Mutations at the interface between a nanobody and Legionella LFA_3775

The nanobody covered a mostly helical surface of the UPF0102 protein LFA_3775 from Legionella, where hydrophobic side chains lay among polar and basic ones. The site extended onto a neighbouring strand and several loops, including the target's C-terminal tail. Each reported effect rested on a computed assessment of a predicted structure, and nothing was measured.

Target sequence: MITQQTGRVAEKKALAYLQEQGLKLVTCNYSCRLGEIDLIMRDREYLVFIEVRSRTNANYGGGLASITYSKKQKIIKATSHYLLKNRVQDKFPLRFDVISLDGASSSIVWLKDAFGMDY

Starting nanobody, numbered sequentially along its chain: QVQLVESGGGSVQAGGSLRLSCAASGKFSDVDMVGWFRQAPGKEREGVAALLTEEGLTYYADSVKGRFTVSLDNAKNTVYLQMNSLKPEDTALYYCAANPRIKLRFLSVSSYSYWGQGTQVTVSA

This is the structural model for those sequences.
């Protein structure tokens, strides 16, 4: 419960930040049996699937730029479910972004196009 | 390694139906997606249908939507393509394909690692 509450705060901060950058919310916390997506947003022509990460140690740099293989697979599976259930397959170019929030410094790092679809 | 063998092709008059089958040497439960492709003479191989095996979700090319149905029978370890209301432009060599992981370009040739040798479908006017 504490982890879920911390994740929800980070997600709200990420959403507010991205909306300030001009992105439009489609949905948040999309979940299916295969995985989940923290935020789904529009950035101009792109449909953007966003993973939000919260870290408490700035020296944990090895994980900031990458998502584990297992997590990427869950994101891809949930994305496929979203595309088919909402009948938007092939309607938009897709992008996968990561927002990393550093609790120690209160900084936000936005990695656009953090991993590709040929994963 | 998964080996795929298609069957059920043949000749049919326009408006008719055929059901293609794809048998696998391994379990279809061990792949995340299965696709059907076709190649008409002188044309590029094109995707016609895909199935995400875990959720049973399907996707179809616009040219076959409403006429073709892809399905998986896990008990028989067989994928089917039911083709109804066939047209002469459906004439092609039909391939079954599979991939161990989901790729988001469901009807792209490059998304699939395992391929059958194809079964011929011929639709007469």
């Amino acid at each position: 419960m504490i982890t879920q509450q911390t994740g929800r705060v980070a997600e709200k901060k990420a959403l507010a930040y991205l909306q300030e950058q001009g992105l439009k919310l489609v949905t948040c916390n999309y979940s299916c049996r295969l995985g989940e997506i923290d935020l789904i947003m529009r950035d101009r022509e792109y449909l953007v699937f966003i993973e939000v990460r919260s870290r408490t140690n700035a020296n944990y740099g090895g994980g900031l730029a990458s998502i584990t293989y297992s997590k990427k697979q869950k994101i891809i599976k949930a994305t496929s479910h979203y595309l088919l259930k909402n009948r938007v397959q092939d309607k938009f170019p897709l992008r996968f972004d990561v927002i990393s929030l550093d609790g120690a410094s209160s900084s936000i790092v936005w990695l656009k196009d953090a991993f590709g679809m040929d994963y | 390694q998964v080996q795929l063998v298609e069957s059920g092709g043949g000749s049919v008059q326009a408006g008719g139906s055929l059901r293609l089958s794809c048998a696998a040497s391994g379990k279809f439960s061990d792949v995340d997606m299965v696709g059907w492709f076709r190649q008409a003479p002188g044309k590029e191989r094109e995707g016609v249908a895909a199935l995400l095996t875990e959720e049973g979700l399907t996707y179809y090319a616009d040219s076959v939507k409403g006429r073709f149905t892809v399905s998986l029978d896990n008990a028989k370890n067989t994928v089917y393509l039911q083709m109804n209301s066939l047209k002469p432009e459906d004439t092609a060599l039909y391939y079954c394909a599979a991939n161990p992981r989901i790729k988001l370009r469901f009807l792209s040739v490059s998304s699939y690692s395992y391929w059958g040798q194809g079964t011929q479908v011929t639709v007469s006017a």

In the starting model, the binder's CDR3 laid Ile102, Leu104 and Phe106 along the target helix bearing Ile76, Ser80 and Leu84. In CDR2, Leu52, Leu57 and Tyr59 gathered around target Leu84, while Glu54 and Glu55 met target Arg33 and Leu34. Asp32 in CDR1 paired with target Lys77. Each candidate was built on and compared with the current lead, initially this design.

The Ile102Asp/Leu104Met/Phe106Asn variant was predicted to bind the target far worse. The original CDR3 residues had covered a patch that included target Ile76, Ser80, Leu84 and Phe96, and the candidate could not be placed reliably. Burying aspartate and asparagine there would probably cost hydration without replacing the hydrophobic contact, although the mutations were not separated.

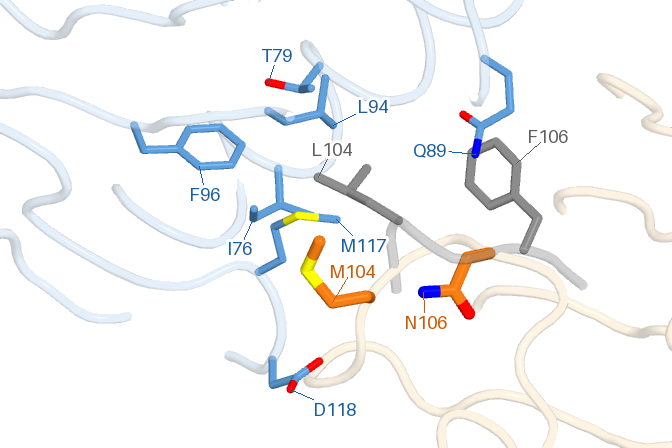
Leu104Met and Phe106Asn overlaid on the earlier pose near target Ile76, Gln89 and Phe96, with old side chains gray, new ones orange and target residues blue. In every panel, a dashed line is a polar contact in that particular model; the text counts only contacts that most of the models share.

Leu52Trp/Arg101Thr greatly weakened predicted affinity. In CDR2, Leu52 had touched only target Leu84, whereas tryptophan also reached Leu34, Ser80 and His81. However, binder Glu55 lost its contact with Leu34, and Thr101 in CDR3 retained neither arginine's hydrogen bond to target Tyr69 nor its contact with Gln73. Crowding in CDR2, the CDR3 losses or both could have been responsible.

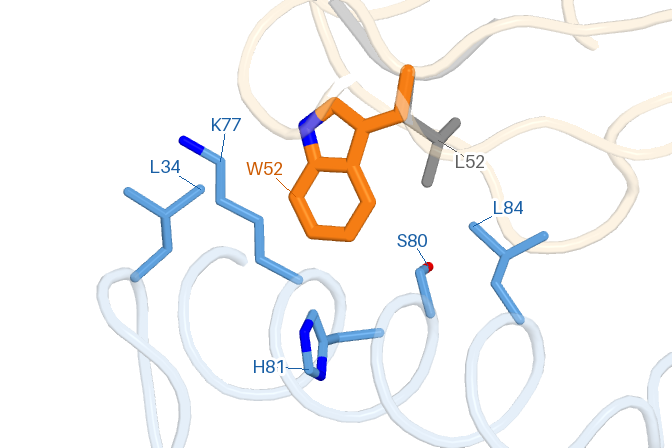
Leu52Trp beside target Leu34, Ser80, His81 and Leu84.

The effect of Asp32Lys/Tyr59Arg/Leu104Phe was to reduce modelled binding sharply, leaving no dependable placement. Asp32 had formed a salt bridge with target Lys77, so lysine presumably introduced repulsion. The candidate also gave up the tyrosine ring lying against target Leu84 and put a bulkier side chain where Leu104 had fitted among target Ile76, Thr79 and Phe96.

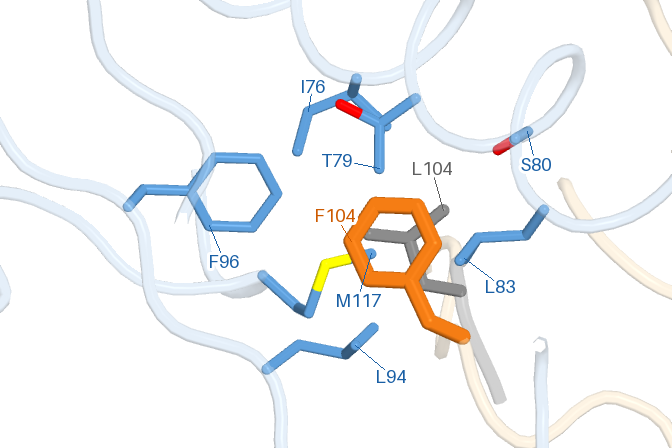
Leu104Phe among target Ile76, Thr79, Leu83 and Phe96.

With Glu55Tyr/Leu57Ser, the nanobody was expected to be a much looser partner. In CDR2, Glu55 had formed a salt bridge with target Arg33, and Leu57 had rested against His81, Leu84 and Lys85. The new arrangement was too uncertain to interpret, but serine was plausibly too small and polar to cover that stretch of helix.

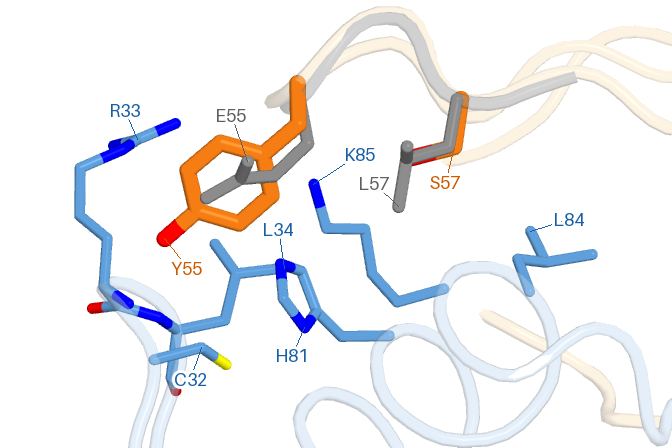
Glu55Tyr/Leu57Ser overlaid on the earlier pose, with target Arg33, Leu34, His81 and Leu84.

The Leu57Val/Arg101Lys/Ile102Thr candidate bound far worse in the prediction, and it sat differently on the target. Val57 touched target Leu34 instead of the helix, Lys101 met Tyr119 instead of Tyr69 and Gln73, and Thr102 hydrogen-bonded to Gln73 while losing Ile76 and Ser80. Binder Leu52 also left target Leu84, and Glu55 replaced Asp32 as the partner of target Lys77. The new contacts apparently did not compensate for the lost helix coverage.

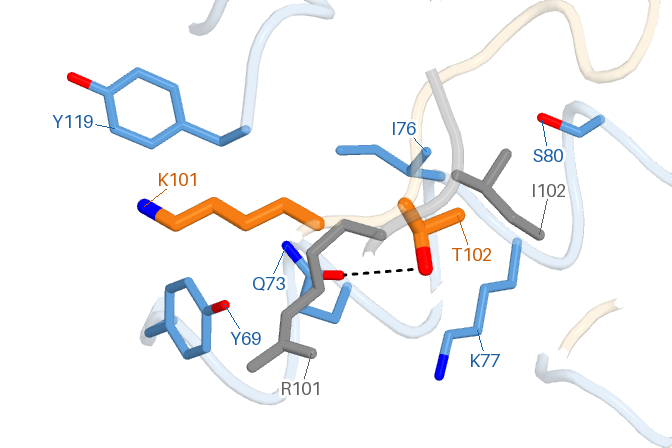
Ile102Thr and Arg101Lys with target Tyr69, Gln73, Lys77 and Tyr119.

Glu55His improved predicted affinity, and this candidate became the current lead. Histidine kept the CDR2 contacts with target Leu34 and His81 and exchanged the Arg33 salt bridge for a hydrogen bond to Ser80. The bridge between binder Asp32 and target Lys77 was also lost. Because this mutation came alone, the gain could be assigned to it: a compact ring able both to pack and to hydrogen-bond seemed to suit the site better than a negative charge.

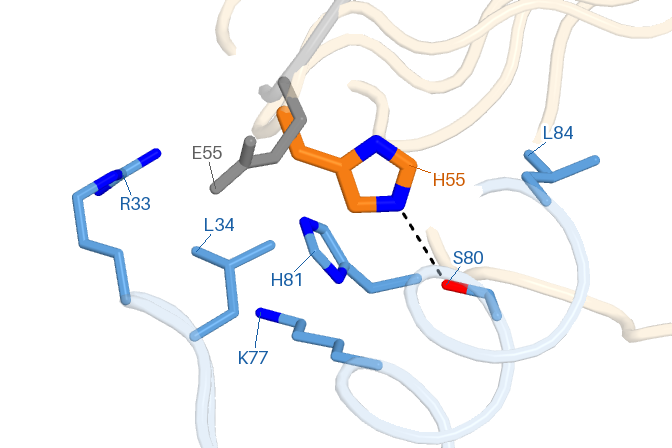
Glu55His among target Arg33, Leu34, Ser80 and His81.

Leu52Ile/Lys103Arg left computed binding about where it was and was not carried forward. Ile52 only grazed target Ser80 and Leu84, where leucine had lain against Leu84. In CDR3, Lys103 had contacted target Asp118, and arginine merely brushed Asp118 and Tyr119. Both positions appeared to tolerate conservative replacement.

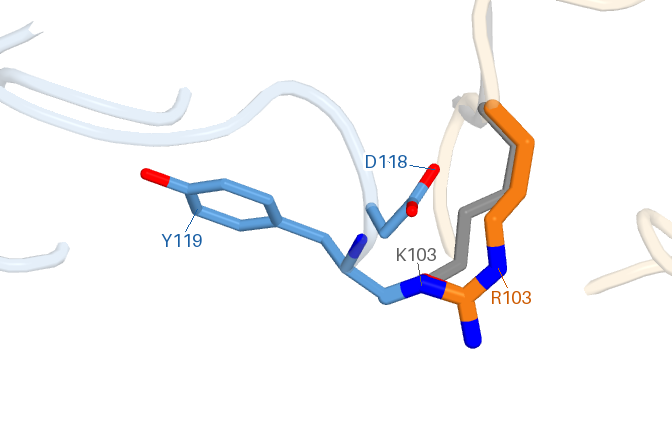
Lys103Arg beside target Asp118 and Tyr119.

Introducing Lys103Arg/Phe106Ile gave a far looser predicted partner, whose position on the target was unresolved. Phe106 in CDR3 had spanned target Ser80, Leu84 and Gln89. Since Lys103Arg had been tolerated in the preceding candidate, Phe106Ile was the likelier cause, perhaps because a smaller, branched side chain could not replace the broad aromatic face.

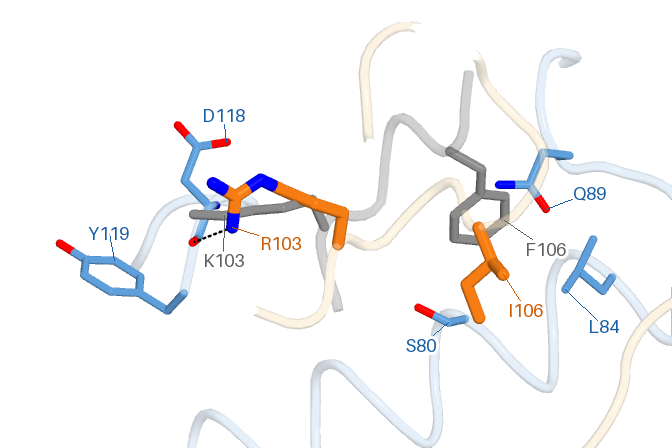
Phe106Ile and Lys103Arg with target Ser80, Leu84, Gln89 and Asp118.

The Asp32Leu/Leu57Arg variant was modelled as binding much worse, and no trustworthy complex emerged. Asp32 made only marginal contact with target Lys77 in the current lead, whereas Leu57 lay against His81, Leu84 and Lys85. Arginine would bring a positive charge onto that partly hydrophobic, partly basic patch, a plausible penalty, though the loss of aspartate may also have mattered.

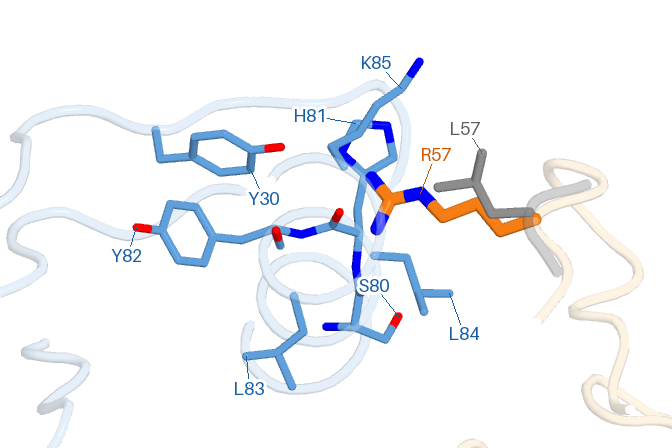
Leu57Arg overlaid on the earlier pose near target His81, Leu84 and Lys85.

For Glu54Pro/Leu57Gln/Leu104Ile, predicted affinity fell steeply, and the new contacts could not be established. Glu54 had made a backbone hydrogen bond to target Arg33 and a salt bridge with Lys77; proline removes the charge and constrains the backbone. Glutamine added polarity against the helix, and isoleucine altered the shape presented to target Ile76 and Phe96. Any of these could have contributed.

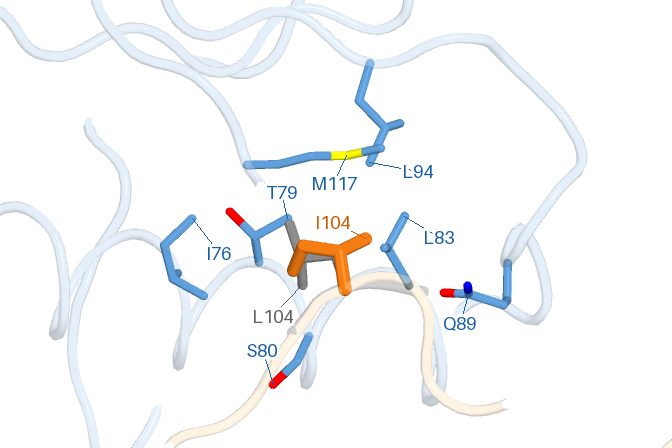
Leu104Ile overlaid on the earlier pose among target Ile76, Thr79, Ser80 and Leu83.

Arg101Gln/Ile102Leu boosted modelled binding, and both CDR3 mutations entered the current lead. Gln101 only skimmed target Tyr69 and Gln73, as arginine had in the preceding lead, and Leu102 met Ile76, Lys77 and Ser80 just as isoleucine had. The contacts therefore did not explain the gain, and neither mutation could be credited alone.

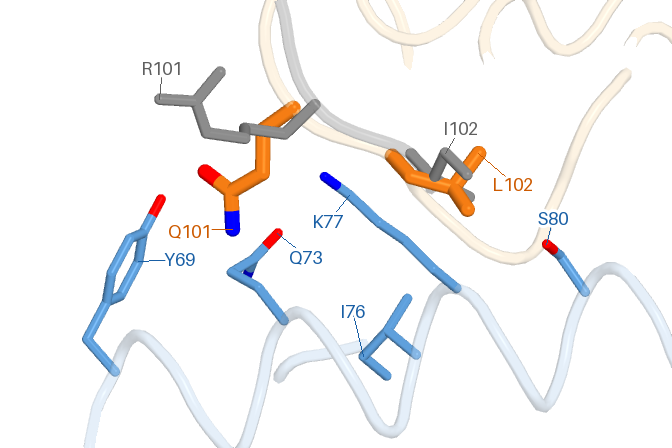
Arg101Gln/Ile102Leu with target Tyr69, Gln73, Ile76 and Lys77.

With Thr58Val/Gln101Leu built in, the nanobody was predicted to hold the target far more loosely. Position 58 in CDR2 remained at the fringe of target Leu84, while Leu101 lost glutamine's light contact with Tyr69 and Gln73. Elsewhere, binder His55 gained a hydrogen bond to the backbone of target Lys77, Glu54 stopped lying against that lysine, and binder Lys65 approached target Arg87. Repulsion between that last pair may have contributed, but these modest changes did not clearly account for so large a loss.

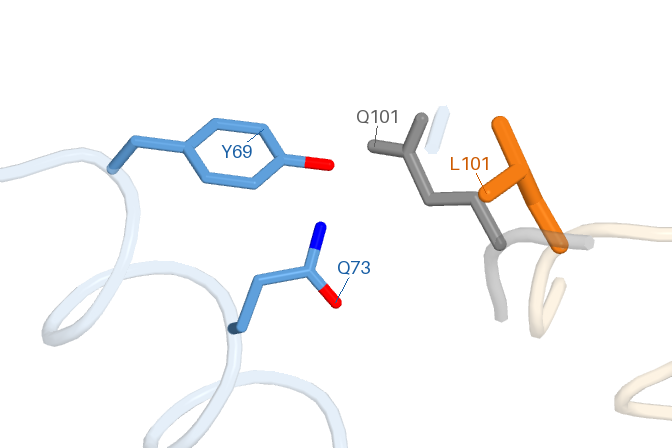
Gln101Leu beside target Tyr69 and Gln73.

The Met33Ile/Leu57Met/Lys103Tyr variant was predicted to bind better and became the current lead. Position 33 in CDR1 had no persistent target contact before or after, and Met57 preserved leucine's contacts with target His81, Leu84 and Lys85. Tyr103 settled against target Tyr119, which lysine had only brushed. Binder Arg105 also gained contact with Tyr119 and hydrogen bonds to the backbone of Met117 and Tyr119. Closer engagement of the tail was a possible explanation, but the share of each mutation was unknown.

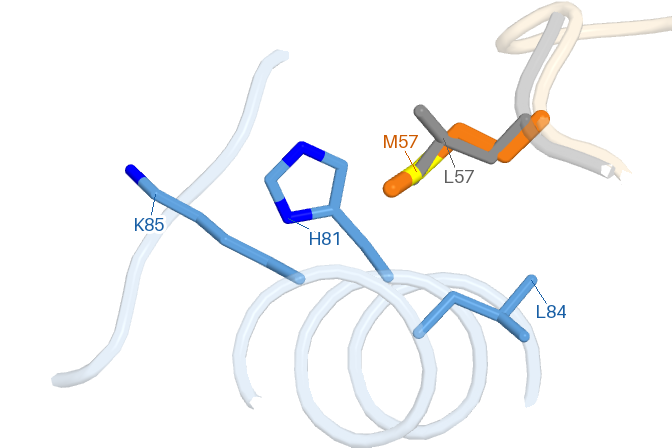
Leu57Met against target His81, Leu84 and Lys85.

Tyr59Gly weakened computed affinity. This CDR2 tyrosine had lain across target Leu84, Gln89 and Asp90, hydrogen-bonding to Asp90 and the Gln89 backbone, whereas glycine scarcely reached Leu84 and Gln89. Binder Leu104 gained contact with target Leu94 but lost its backbone hydrogen bond to Gln89. The ring and its hydroxyl thus seemed to help secure this target loop.

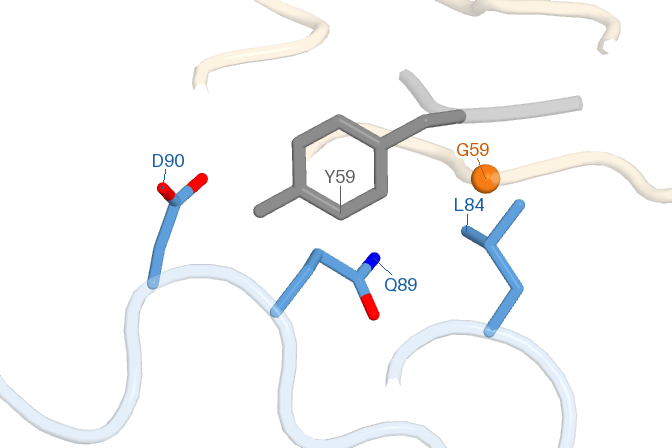
Tyr59Gly with target Leu84, Gln89 and Asp90.

The effect of Met57Trp was a large reduction in predicted binding. Methionine had fitted against target His81, Leu84 and Lys85, but the tryptophan candidate had no well-defined bound arrangement. Hydrophobicity alone was evidently insufficient here, and the rigid indole was probably too large for a site that accommodated leucine and methionine.

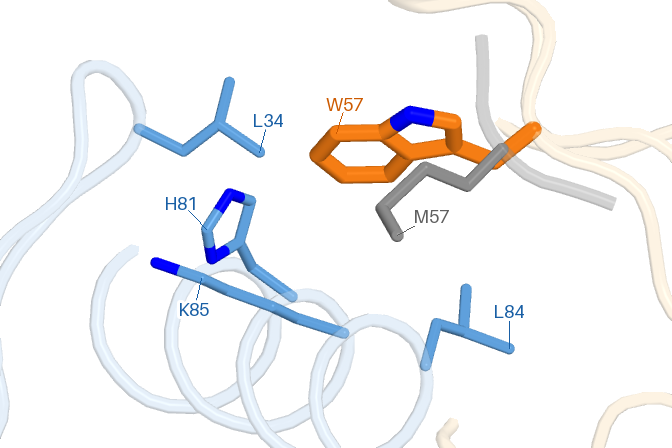
Met57Trp near target Leu34, His81, Leu84 and Lys85.

Leu52Ile/Tyr103Leu/Leu104Ile made the nanobody a much looser partner in the model. Ile104 retained the helix and added target Leu83, but lost Phe96 and Tyr119, including the main-chain hydrogen bond to the latter. Leu103 met target Asp118 instead of Tyr119, and binder Arg105 traded its hold on Met117 and Tyr119 for a salt bridge with Asp118. Ile52 again made only glancing contact with the helix. Its earlier tolerance pointed to the CDR3 mutations, possibly through a poorer grip on the strand and tail.

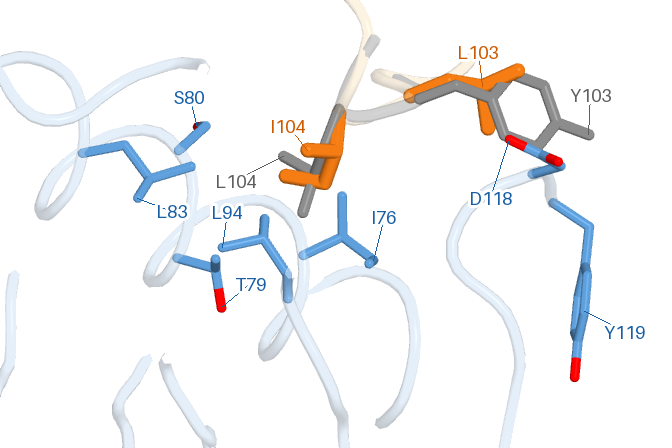
Leu104Ile and Tyr103Leu with target Ile76, Leu83, Asp118 and Tyr119.

The Tyr103Arg variant was expected to bind about as well, and the current lead kept its tyrosine. Arginine maintained contact with target Tyr119 and added a salt bridge with Asp118, while binder Leu104 picked up target Leu94. An aromatic ring therefore seemed unnecessary at position 103, and the added charge pair brought no evident benefit, perhaps because water competes well for exposed charges.

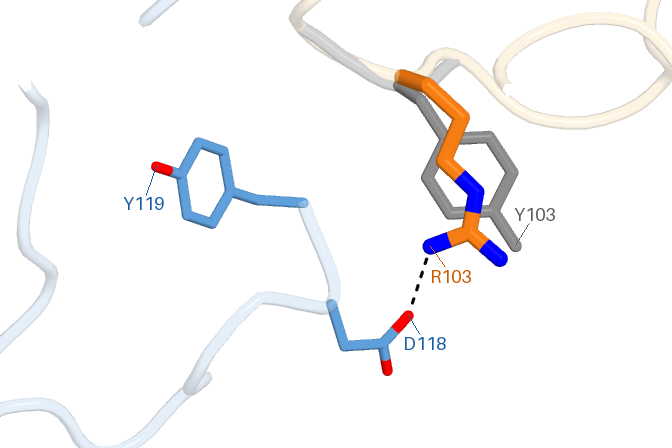
Tyr103Arg beside target Asp118 and Tyr119.

Tyr103Gln/Leu104Thr/Arg105Thr severely weakened predicted affinity and left the binding geometry uncertain. All of the replaced CDR3 residues had touched target Tyr119, with Leu104 also reaching Ile76 and Phe96, and Arg105 bonding to the tail's backbone. The smaller polar replacements probably could neither fill the hydrophobic site nor hold the tail.

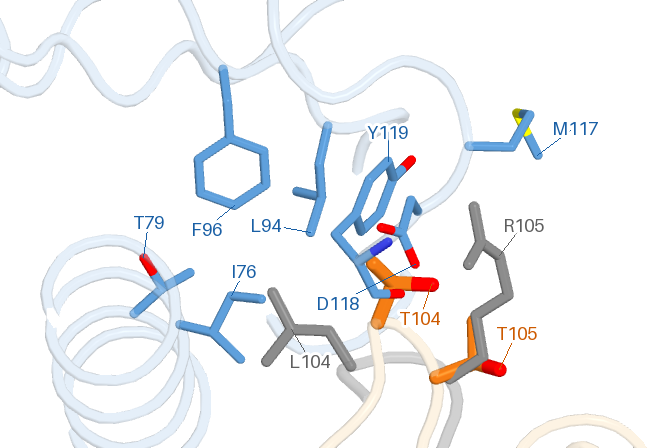
Leu104Thr and Arg105Thr overlaid on the earlier pose, with target Ile76, Phe96, Met117 and Tyr119.

The best design overall carried Met33Ile/Glu55His/Leu57Met/Arg101Gln/Ile102Leu/Lys103Tyr. It was predicted to bind far better than the starting nanobody, and its interface was modelled with confidence.

Final sequence: QVQLVESGGGSVQAGGSLRLSCAASGKFSDVDIVGWFRQAPGKEREGVAALLTEHGMTYYADSVKGRFTVSLDNAKNTVYLQMNSLKPEDTALYYCAANPQLYLRFLSVSSYSYWGQGTQVTVSA

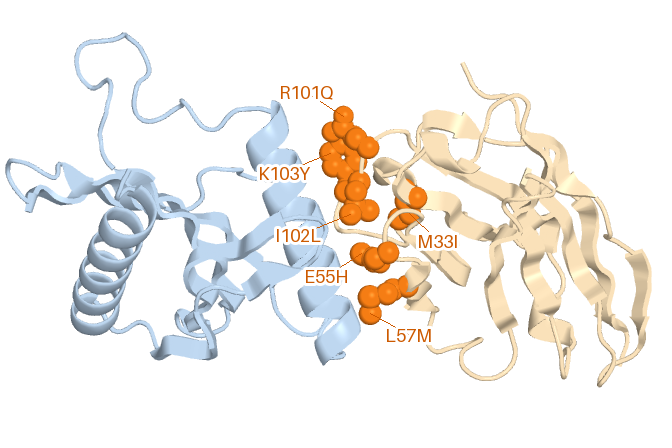
The whole final complex, with the target pale blue, the binder pale orange and side chains that differ from the start shown as orange spheres.

Taken together, the predictions favored closely fitted hydrophobic coverage of the target helix. In CDR3, this meant leucine or isoleucine at 102 against target Ile76, leucine at 104 reaching Phe96, and phenylalanine at 106 against Leu84. Every candidate altering 104 or 106 fared far worse, although each carried other mutations. In CDR2, the preferred residues were leucine or isoleucine at 52, methionine or leucine at 57, histidine at 55 bonding to target Ser80, and tyrosine at 59 bonding to Gln89 and Asp90. Single mutations directly supported the last two choices.

Around this core, the favored design kept Asp32 and Glu54 paired with target Lys77, placed Gln101 by target Tyr69, and held the tail through Arg105 and Tyr103, with arginine an acceptable alternative at 103. The predictions disfavored tryptophan at 57 and removal of the ring at 59. On the weaker evidence of combined mutations, they also disfavored small, polar or charged residues at the hydrophobic positions and β-branched ones at 104 and 106. Shape and fit appeared to matter more to predicted binding than added bulk or extra salt bridges.